# Shaping a nanobody against a RadC-like JAB domain

The target is a RadC-like JAB domain-containing protein from Pseudomonadota, and this sequence may be just one domain of it. The site spans several β-strands, their adjoining loops and one face of a helix. The binder is a 120-residue nanobody, numbered sequentially along the chain rather than by an antibody scheme.

Target: MFTNTMSIFVKLVSPVIYPREVVKAALAHNAASVMLAHNHPSGTLEPSAADRKLTNTLKQALELIDVRVLDHFIVAGTQVHSFAEHGQL

Starting nanobody: QVQLVESGGGLVQPGGSLRLSCAASGFTLSDNIISWVRQAPGEGFEWVSSIFPGGAVHDGDSAKGRFTTSRDDAKNTLYLQMSNLQPEDTGVYYCATDVERDGLYVMDSWGQGTQVTVSS

Predicted complex (target, then binder):
């Protein structure tokens, strides 16, 4: 278990997410790690193929600047899905 | 103006309980991801828990089974009920919220924190 302690949430609200904007946010907040989050308005908790690809792309981009993605959350109404809890990171 | 004010910290013996509060103004808590984060002496920040729009709560490992995160939407206030506190829980506890920036929501606003000290 890491006691690594510098985390931010990045909520993904745009249909087009540029890794450089996420990197800028991580740097602006001096983050050592991030947690990603986005909502599924449909109410479905399951990650899409596009969600998984975006997560991997962001992981790779953030890794280049020594920022770790700790989790990615999908929010659907009152429920949340954790990528990390499901082994999907 | 977005503002977060933490309170409720103090000195408590091991095994004790505390309830922390985070009063928010300038935005609606239920529209945002709100998190408890702590900083232990000599360490960086550790994520404790988050509450999402709609009320879903996800706890970090340090909080599972001992801490309960809740929100009172009428008072626009976040709570952290801590129980069975141990010396390892000593630190400054912050609440933080996301802010929209360039199509992203980034955890960008924090309060000043409230000190929790667990010792004999």
């Amino acid at each position: 278990m890491f006691t690594n302690t510098m985390s931010i949430f990045v909520k993904l609200v745009s249909p087009v997410i540029y890794p450089r904007e996420v990197v800028k946010a991580a740097l602006a907040h001096n983050a050592a790690s991030v947690m990603l989050a986005h909502n599924h308005p449909s109410g479905t908790l399951e990650p899409s193929a596009a969600d998984r690809k975006l997560t991997n792309t962001l992981k790779q981009a953030l890794e280049l600047i020594d920022v770790r993605v700790l989790d990615h959350f999908i929010v659907a109404g009152t429920q949340v899905h954790s990528f990390a809890e499901h082994g999907q990171l | 103006q977005v503002q977060l004010v933490e309170s409720g910290g103090g000195l408590v013996q091991p095994g004790g309980s505390l309830r922390l509060s985070c009063a928010a103004s300038g935005f609606t808590l239920s529209d945002n991801i709100i998190s408890w984060v702590r900083q232990a002496p000599g360490e960086g920040f550790e994520w404790v828990s988050s509450i999402f729009p709609g009320g879903a709560v996800h706890d970090g490992d340090s909080a599972k089974g001992r801490f309960t995160t809740s929100r009172d939407d009428a008072k626009n206030t976040l709570y952290l009920q801590m129980s069975n506190l141990q010396p390892e829980d000593t630190g400054v506890y912050y609440c933080a919220t996301d802010v929209e920036r360039d199509g992203l929501y980034v955890m960008d606003s924090w309060g000043q924190g409230t000190q929790v000290t667990v010792s004999s």

None of these binders has been made or tested, and every structure and binding effect is computed. A script picks the swaps, always in the nanobody, and each mutant is built on the current lead, meaning the best design so far.

At the start, the binder's CDR3 makes backbone hydrogen bonds with target Phe9 and Lys11 and reaches the helix at Glu21, Val22 and His29. CDR2 covers a greasy patch around target Phe73, Val75 and Val80.

## The CDR2 patch and the CDR3 strand

For Phe52Met/Pro53Ser/Leu104Ile/Val106Leu, the predicted verdict is strongly detrimental. In the lead, binder Phe52 rests on target Phe9, Phe73, Val75 and Val80, and binder Leu104 on Val10 and the helix. The mutant has no reliable docked structure, so I can only suspect that flexible methionine is a poor substitute for the flat ring.

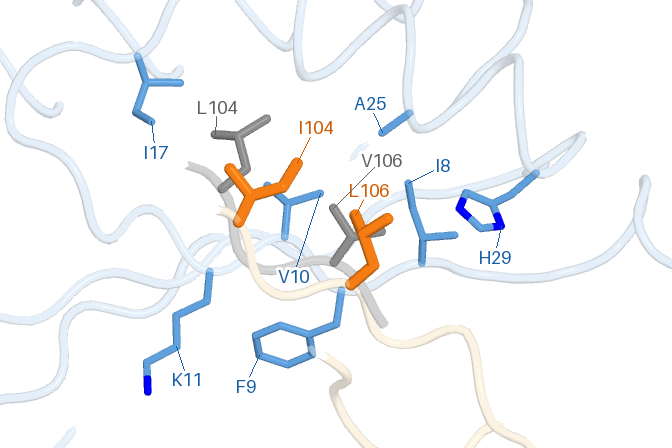
Leu104Ile and Val106Leu near target Phe9, Val10 and His29, with old side chains gray, new ones orange and target residues blue. The close-ups each come from a single predicted structure, whose polar contacts are dashed; a bond that most other predictions lack is treated as absent in the text.

Carrying Ile33Ser/Phe52Tyr/Asp98Val, the binder is predicted to bind far worse than the current lead. Binder Ile33 and Phe52 both lean on target Phe9, while Asp98 grazes Lys11. No trustworthy pose emerges, but adding hydroxyls at two hydrophobic contacts could plausibly be costly.

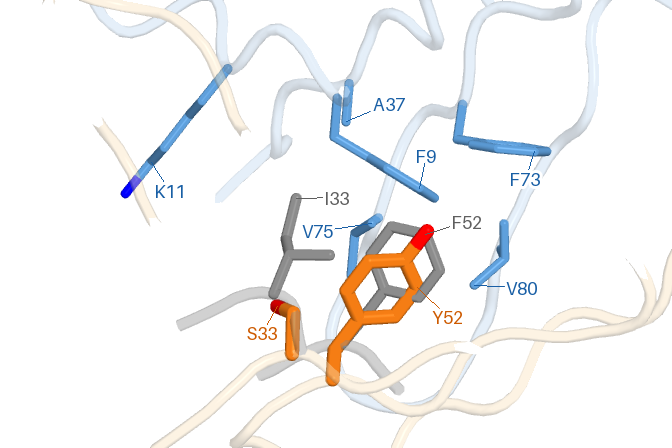
Phe52Tyr and Ile33Ser beside target Phe9, Phe73, Val75 and Val80.

Phe52Tyr/Gly54Arg/Asp98Glu yields a binder expected to grip much less firmly than the lead, again without a dependable pose. Binder Gly54 only brushes target Gly77 and Thr78. Tyrosine at 52 is a repeat suspect, since burying an unpaired hydroxyl is expensive, but the other swaps could contribute.

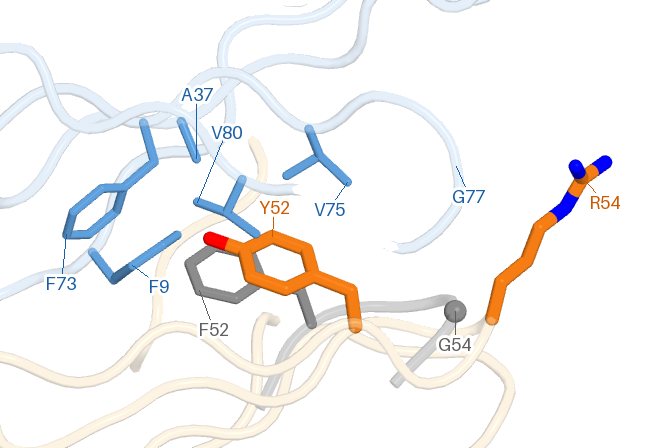
Phe52Tyr and Gly54Arg with target Phe73, Val75, Gly77 and Val80.

Versus the lead, Pro53Gln/Gly54Leu/Leu104Phe/Tyr105Ser is predicted to bind about equally well. Binder Leu54 now meets target Gly77, and Phe104 trades target Ile17 for Ala25. Ser105 loses the tyrosine's backbone bond to target Lys11 and its contact with Val13, and binder His58 stops hydrogen bonding to Glu85. Gains and losses may simply cancel.

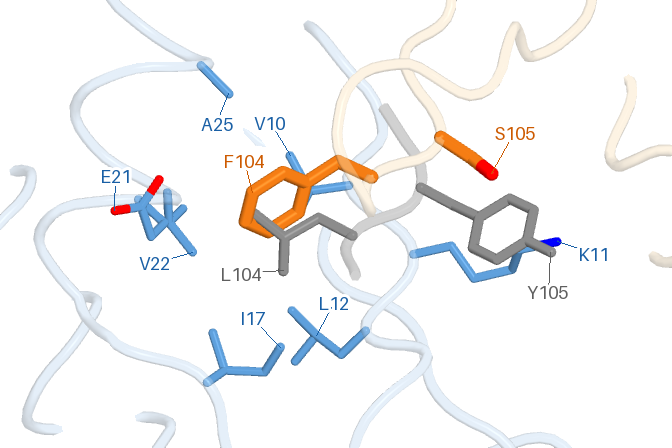
Leu104Phe and Tyr105Ser against target Val10, Lys11, Val22 and Ala25.

With Ser35Thr/Arg101Gln/Asp102Asn/Tyr105Asn, modelled binding is essentially unaffected. Binder Asn102 removes a negative charge close to target Glu21, while Asn105 keeps the backbone bond to Lys11 but lets go of Val13. In this pose, the ring at binder position 105 looks dispensable.

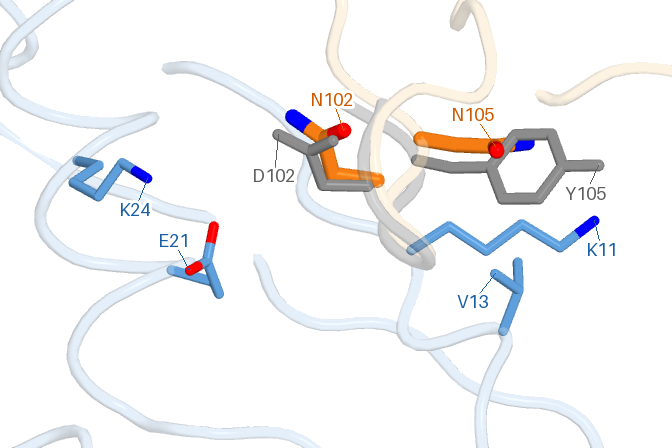
Tyr105Asn and Asp102Asn near target Lys11, Val13 and Glu21.

## CDR1, CDR2 and the base of CDR3

According to the prediction, Phe52Leu/Tyr105Glu/Asp108Asn binds far worse than the lead. Binder Asp108 normally hydrogen bonds to target His29, and the mutant's contacts cannot be placed. Leucine keeps position 52 greasy, so if that swap is responsible, shape matters as well as hydrophobicity.

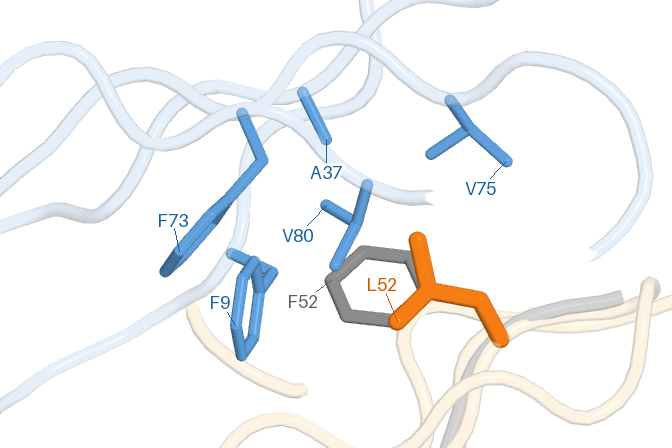
Phe52Leu, laid onto the earlier design's pose, among target Phe9, Phe73, Val75 and Val80.

For Ser35Asn/Gly54Ile/Ala56Gly, the computed verdict is heavily detrimental, with no convincing pose. Binder Ala56 sits against target Gln79 and Val80, and glycine removes its methyl while loosening the loop. β-branched isoleucine may also strain the turn at 54, although leucine was tolerated there.

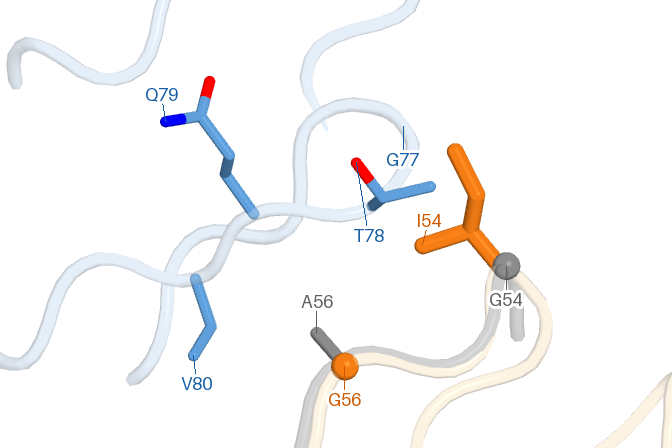
Gly54Ile and Ala56Gly, laid onto the earlier design's pose, beside target Gly77, Thr78, Gln79 and Val80.

Carrying Phe52Met/Gly54Ser/Ala56Thr/Asp102Leu, the binder is expected to bind much worse than the lead. Removing the like charge near target Glu21 is evidently no rescue. Without a reliable structure, my guess falls on CDR2, where the ring at binder position 52 is gone and two nearby residues grow.

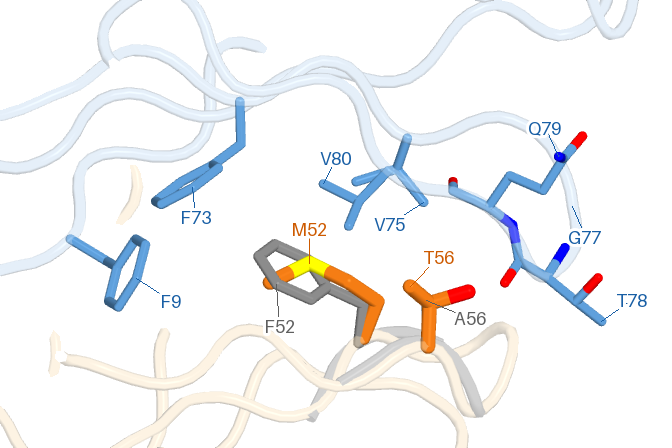
Phe52Met and Ala56Thr, laid onto the earlier design's pose, facing target Phe73, Val75, Gln79 and Val80.

Ile33Gly/Pro53Thr/Asp98Arg yields a binder predicted to grip less firmly than the lead. Glycine removes the side chain that touched target Phe9, and arginine puts a positive charge where binder Asp98 skirted target Lys11. Either could hurt, but the pose is too uncertain to tell.

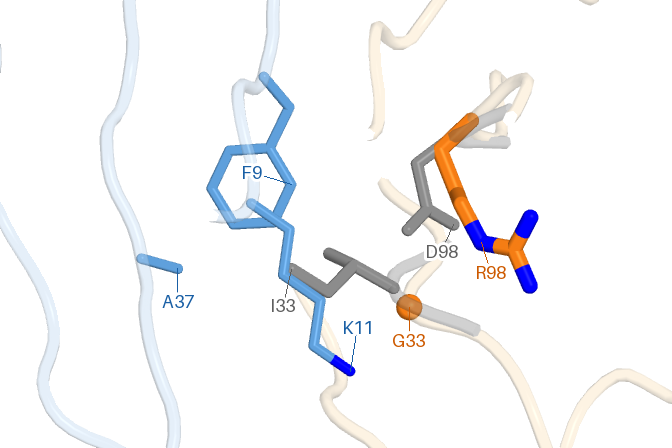
Ile33Gly and Asp98Arg near target Phe9 and Lys11.

## Binder position 58 and the target's strands

Versus the lead, Phe52Val/His58Trp/Asp108Thr is predicted to bind far worse. Binder His58 lies on target Phe73 and Ser82 and hydrogen bonds to Glu85. Tryptophan could be too bulky there, but with no credible pose and Phe52 also replaced, it cannot be judged separately.

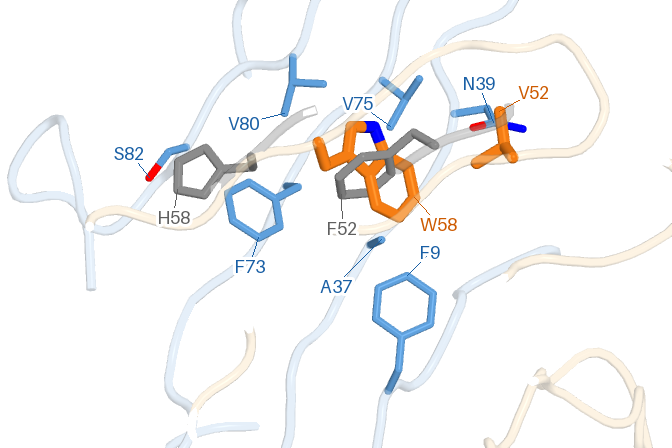
His58Trp and Phe52Val with target Phe73, Val75, Val80 and Ser82.

With His58Tyr/Val99Ser/Val106Leu, predicted binding is about unchanged. The binder shifts, and Tyr58 adds target Val80 to its contacts but makes no hydrogen bond to Glu85. Leu106 leaves target His29 to skim Ile8 and Phe9, and binder Tyr105 loses its backbone bond to Lys11. This looks like an even trade.

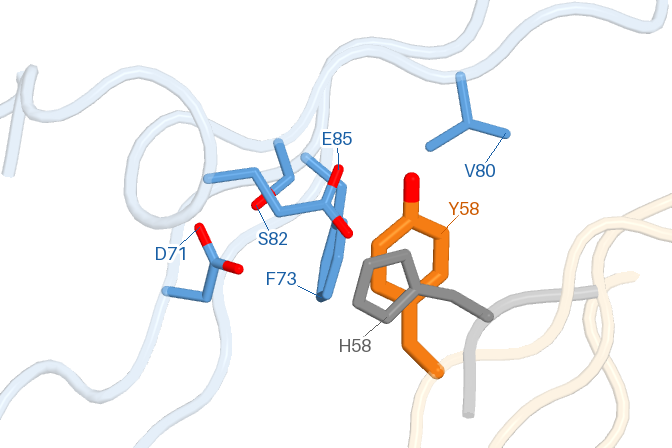
His58Tyr beside target Phe73, Val80, Ser82 and Glu85.

According to the prediction, His58Tyr/Arg101Asp/Met107Trp binds far better than the lead, and it takes over as the current lead. Binder Tyr58 covers target Phe73, Val80 and Ser82, this time also hydrogen bonding to Glu85. Asp101 forms a salt bridge with target Lys11, where arginine offered only a like charge. Trp107 gives up methionine's backbone bond to target Phe9 but spreads over Ser7, Ile8, Phe9 and Met35.

The pose moves too. Binder Leu104 and Val106 now supply the backbone bonds to target Lys11 and Phe9, and Tyr105 faces the helix. The binder's framework gains hydrogen bonds to target Thr5 and Ser7, while its Ile33 and Ser50 leave Phe9. Tyr58 brought no net gain in the previous mutant, so the other swaps, or the combination, probably matter.

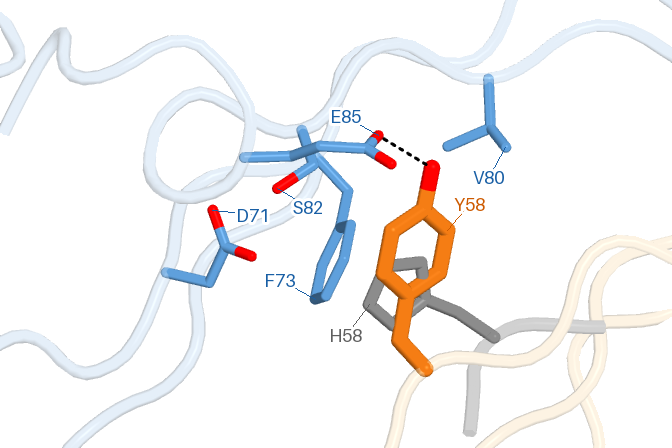
His58Tyr with target Asp71, Phe73, Val80, Ser82 and Glu85.

## The CDR3 tip, the helix and the CDR2 turn

For Phe52Tyr/Leu104Val/Tyr105Trp, the predicted verdict against the new lead is strongly detrimental. In that lead, binder Leu104 touches target Val10, and Tyr105 lies on Ala25 and His29. The mutant has no dependable pose. Shrinking one side chain and enlarging its neighbor may spoil the fit, though Tyr52 is present again.

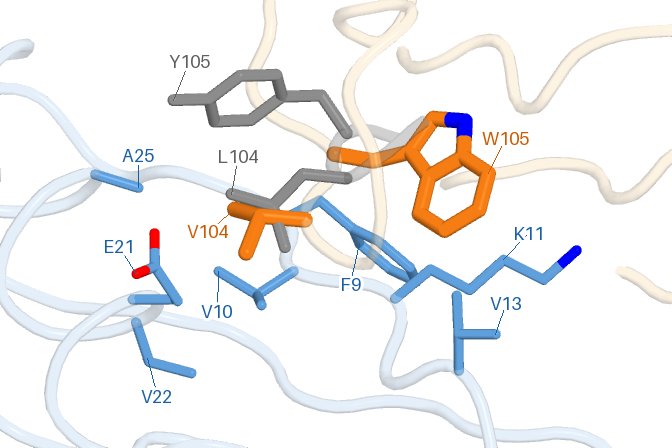
Leu104Val and Tyr105Trp near target Val10, Lys11, Val22 and Ala25.

Carrying Phe52Gly/Tyr58Phe/Leu104Arg/Tyr105Glu, the binder is expected to bind far worse than the lead. Binder Gly52 hardly reaches target Val75, and as the pose shifts, Phe58 moves onto the vacated patch and loses Glu85. Arg104 only grazes target Glu21, and Glu105 finds no steady partner. Charged side chains seem ill suited to this largely apolar stretch of the target.

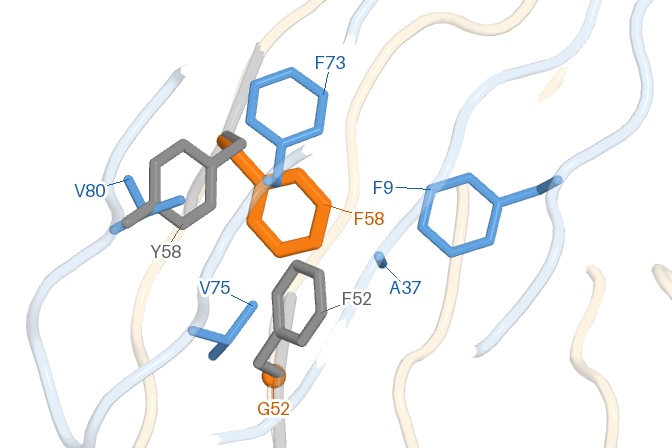
Tyr58Phe and Phe52Gly, with the old binder laid onto the new pose, near target Phe9, Phe73, Val75 and Val80.

Gly54Arg/Asp102Phe/Tyr105Met yields a binder predicted to grip much less firmly than the lead, and no reliable pose. In the lead, the backbone of binder Gly54 hydrogen bonds to that of target Thr78. Arginine may disturb this turn, and methionine may cover target Ala25 and His29 less well than a ring.

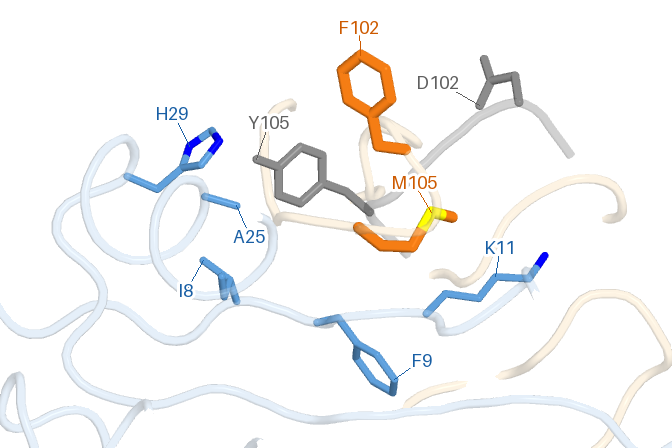
Tyr105Met and Asp102Phe near target Lys11, Ala25 and His29.

Versus the lead, Gly54Ser/Tyr58Phe/Leu104Phe is predicted to bind far worse. Binder Phe104 reaches the helix at target Glu21, Val22 and Ala25 but lacks leucine's backbone bond to Lys11. Phe58 stays on its patch with no hydroxyl for target Glu85, and Ser54 still bonds to Thr78, though no longer backbone to backbone. Framework hydrogen bonds also go, so polar losses may outweigh the added packing.

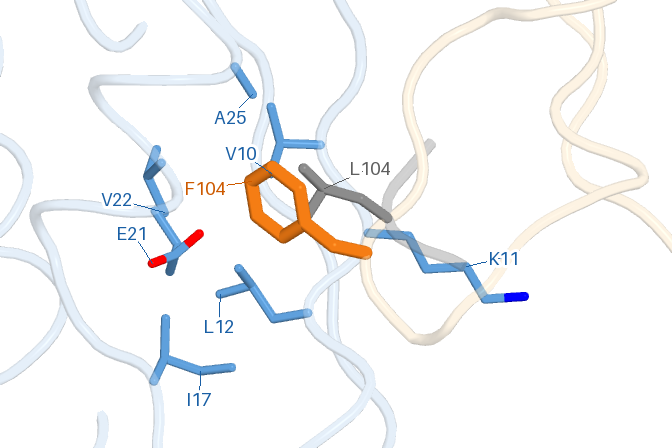
Leu104Phe against target Val10, Glu21, Val22 and Ala25.

With Ala56Lys/Glu100Asp/Leu104Phe/Val106Leu, predicted binding improves, and this mutant becomes the current lead. Binder Phe104 now keeps the backbone bond to target Lys11 while contacting Val10, Tyr18, Glu21, Val22 and Ala25. Lys56 lays its chain on target Val80, which alanine scarcely touched, and pairs its charge with Glu85. Asp100 gains a backbone hydrogen bond involving target Lys11, and Leu106 preserves valine's contacts.

The binder's Asp101 salt bridge and some framework hydrogen bonds are lost. Phe104 has now appeared in neutral, worse and better mutants, so its value probably depends on its company.

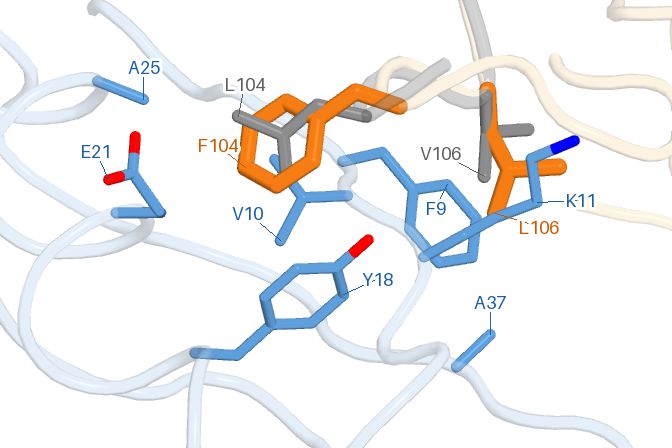
Leu104Phe and Val106Leu with target Phe9, Val10, Lys11, Tyr18 and Ala25.

According to the prediction, Asp100Phe/Phe104Leu/Leu106Val binds far worse than the lead. Binder Leu104 no longer reaches target Tyr18 or Ala25, and Val106 keeps only its backbone bond to Phe9. Target Lys11 loses its hydrogen bonds to binder positions 100, 103 and 104, along with its salt bridge to Asp98. That network seems to depend on the whole loop sitting just so.

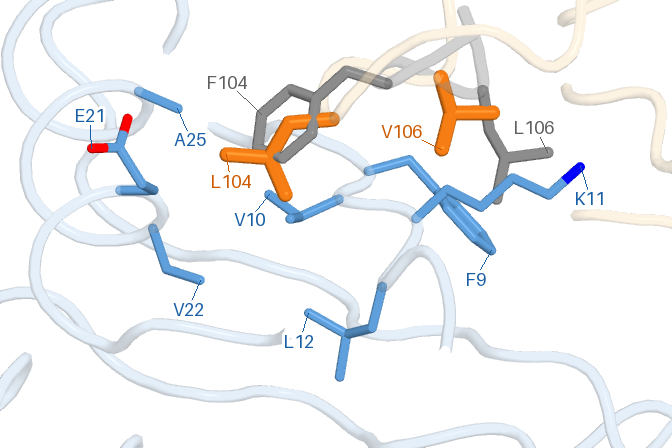
Phe104Leu and Leu106Val near target Phe9, Val10, Lys11 and Ala25.

For Gly54Ile/Asp98Glu/Phe104Tyr/Tyr105Ile, the computed verdict is heavily detrimental. Binder Glu98 keeps the salt bridge to target Lys11 and Asp101 regains one, yet the backbone bonds to Lys11 and Thr78 disappear. Tyr104 retains only target Glu21 and Val22, and Ile105 leaves the helix. Salt bridges apparently cannot make up for lost backbone pairing and ring contacts.

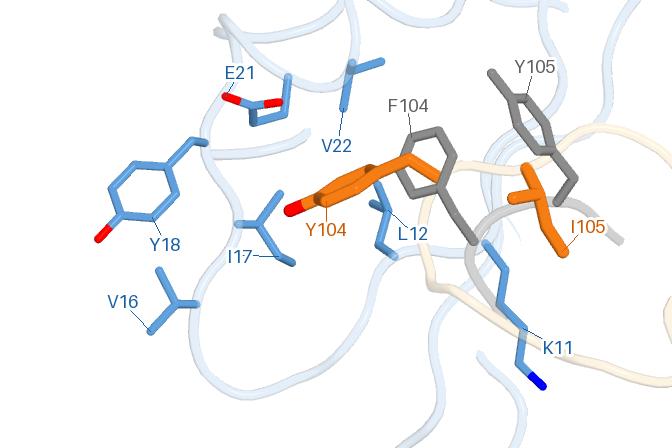
Phe104Tyr and Tyr105Ile near target Lys11, Tyr18, Glu21 and Val22.

## What the target wants

The best design overall carries Ala56Lys/His58Tyr/Glu100Asp/Arg101Asp/Leu104Phe/Val106Leu/Met107Trp. It is predicted to bind far better than the start, with a confidently modelled interface.

Final nanobody: QVQLVESGGGLVQPGGSLRLSCAASGFTLSDNIISWVRQAPGEGFEWVSSIFPGGKVYDGDSAKGRFTTSRDDAKNTLYLQMSNLQPEDTGVYYCATDVDDDGFYLWDSWGQGTQVTVSS

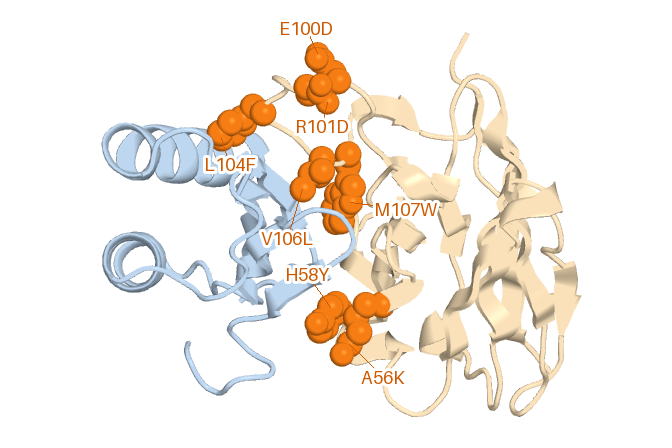
The final complex, with the target pale blue, the binder pale orange and side chains that differ from the start as orange spheres.

The predictions favor a CDR3 whose backbone pairs with target Phe9 and Lys11, flanked by large hydrophobic side chains. Binder Phe104 and Tyr105 cover Val10 and the helix, Leu106 lies along the strand, and Trp107 reaches Met35. An acidic residue, here binder Asp98, complements target Lys11.

In CDR2, they favor Phe52 on target Phe73, Val75 and Val80, and Gly54 for the backbone bond to Thr78. Tyr58 and Lys56 each offer an apolar surface to Val80 and a polar tip to Glu85. The binder's framework adds Phe45 and Trp47 on target Met6, Met35 and Leu70, and Asp61 opposite Arg68.

Above all, the predictions argue against replacing binder Phe52, as every mutant that does so fares far worse. In the later pose, they also disfavor side chains at 54, losing the hydroxyl at 58, and replacing Tyr105. Since no swap is tried alone, these are preferences inferred from combinations.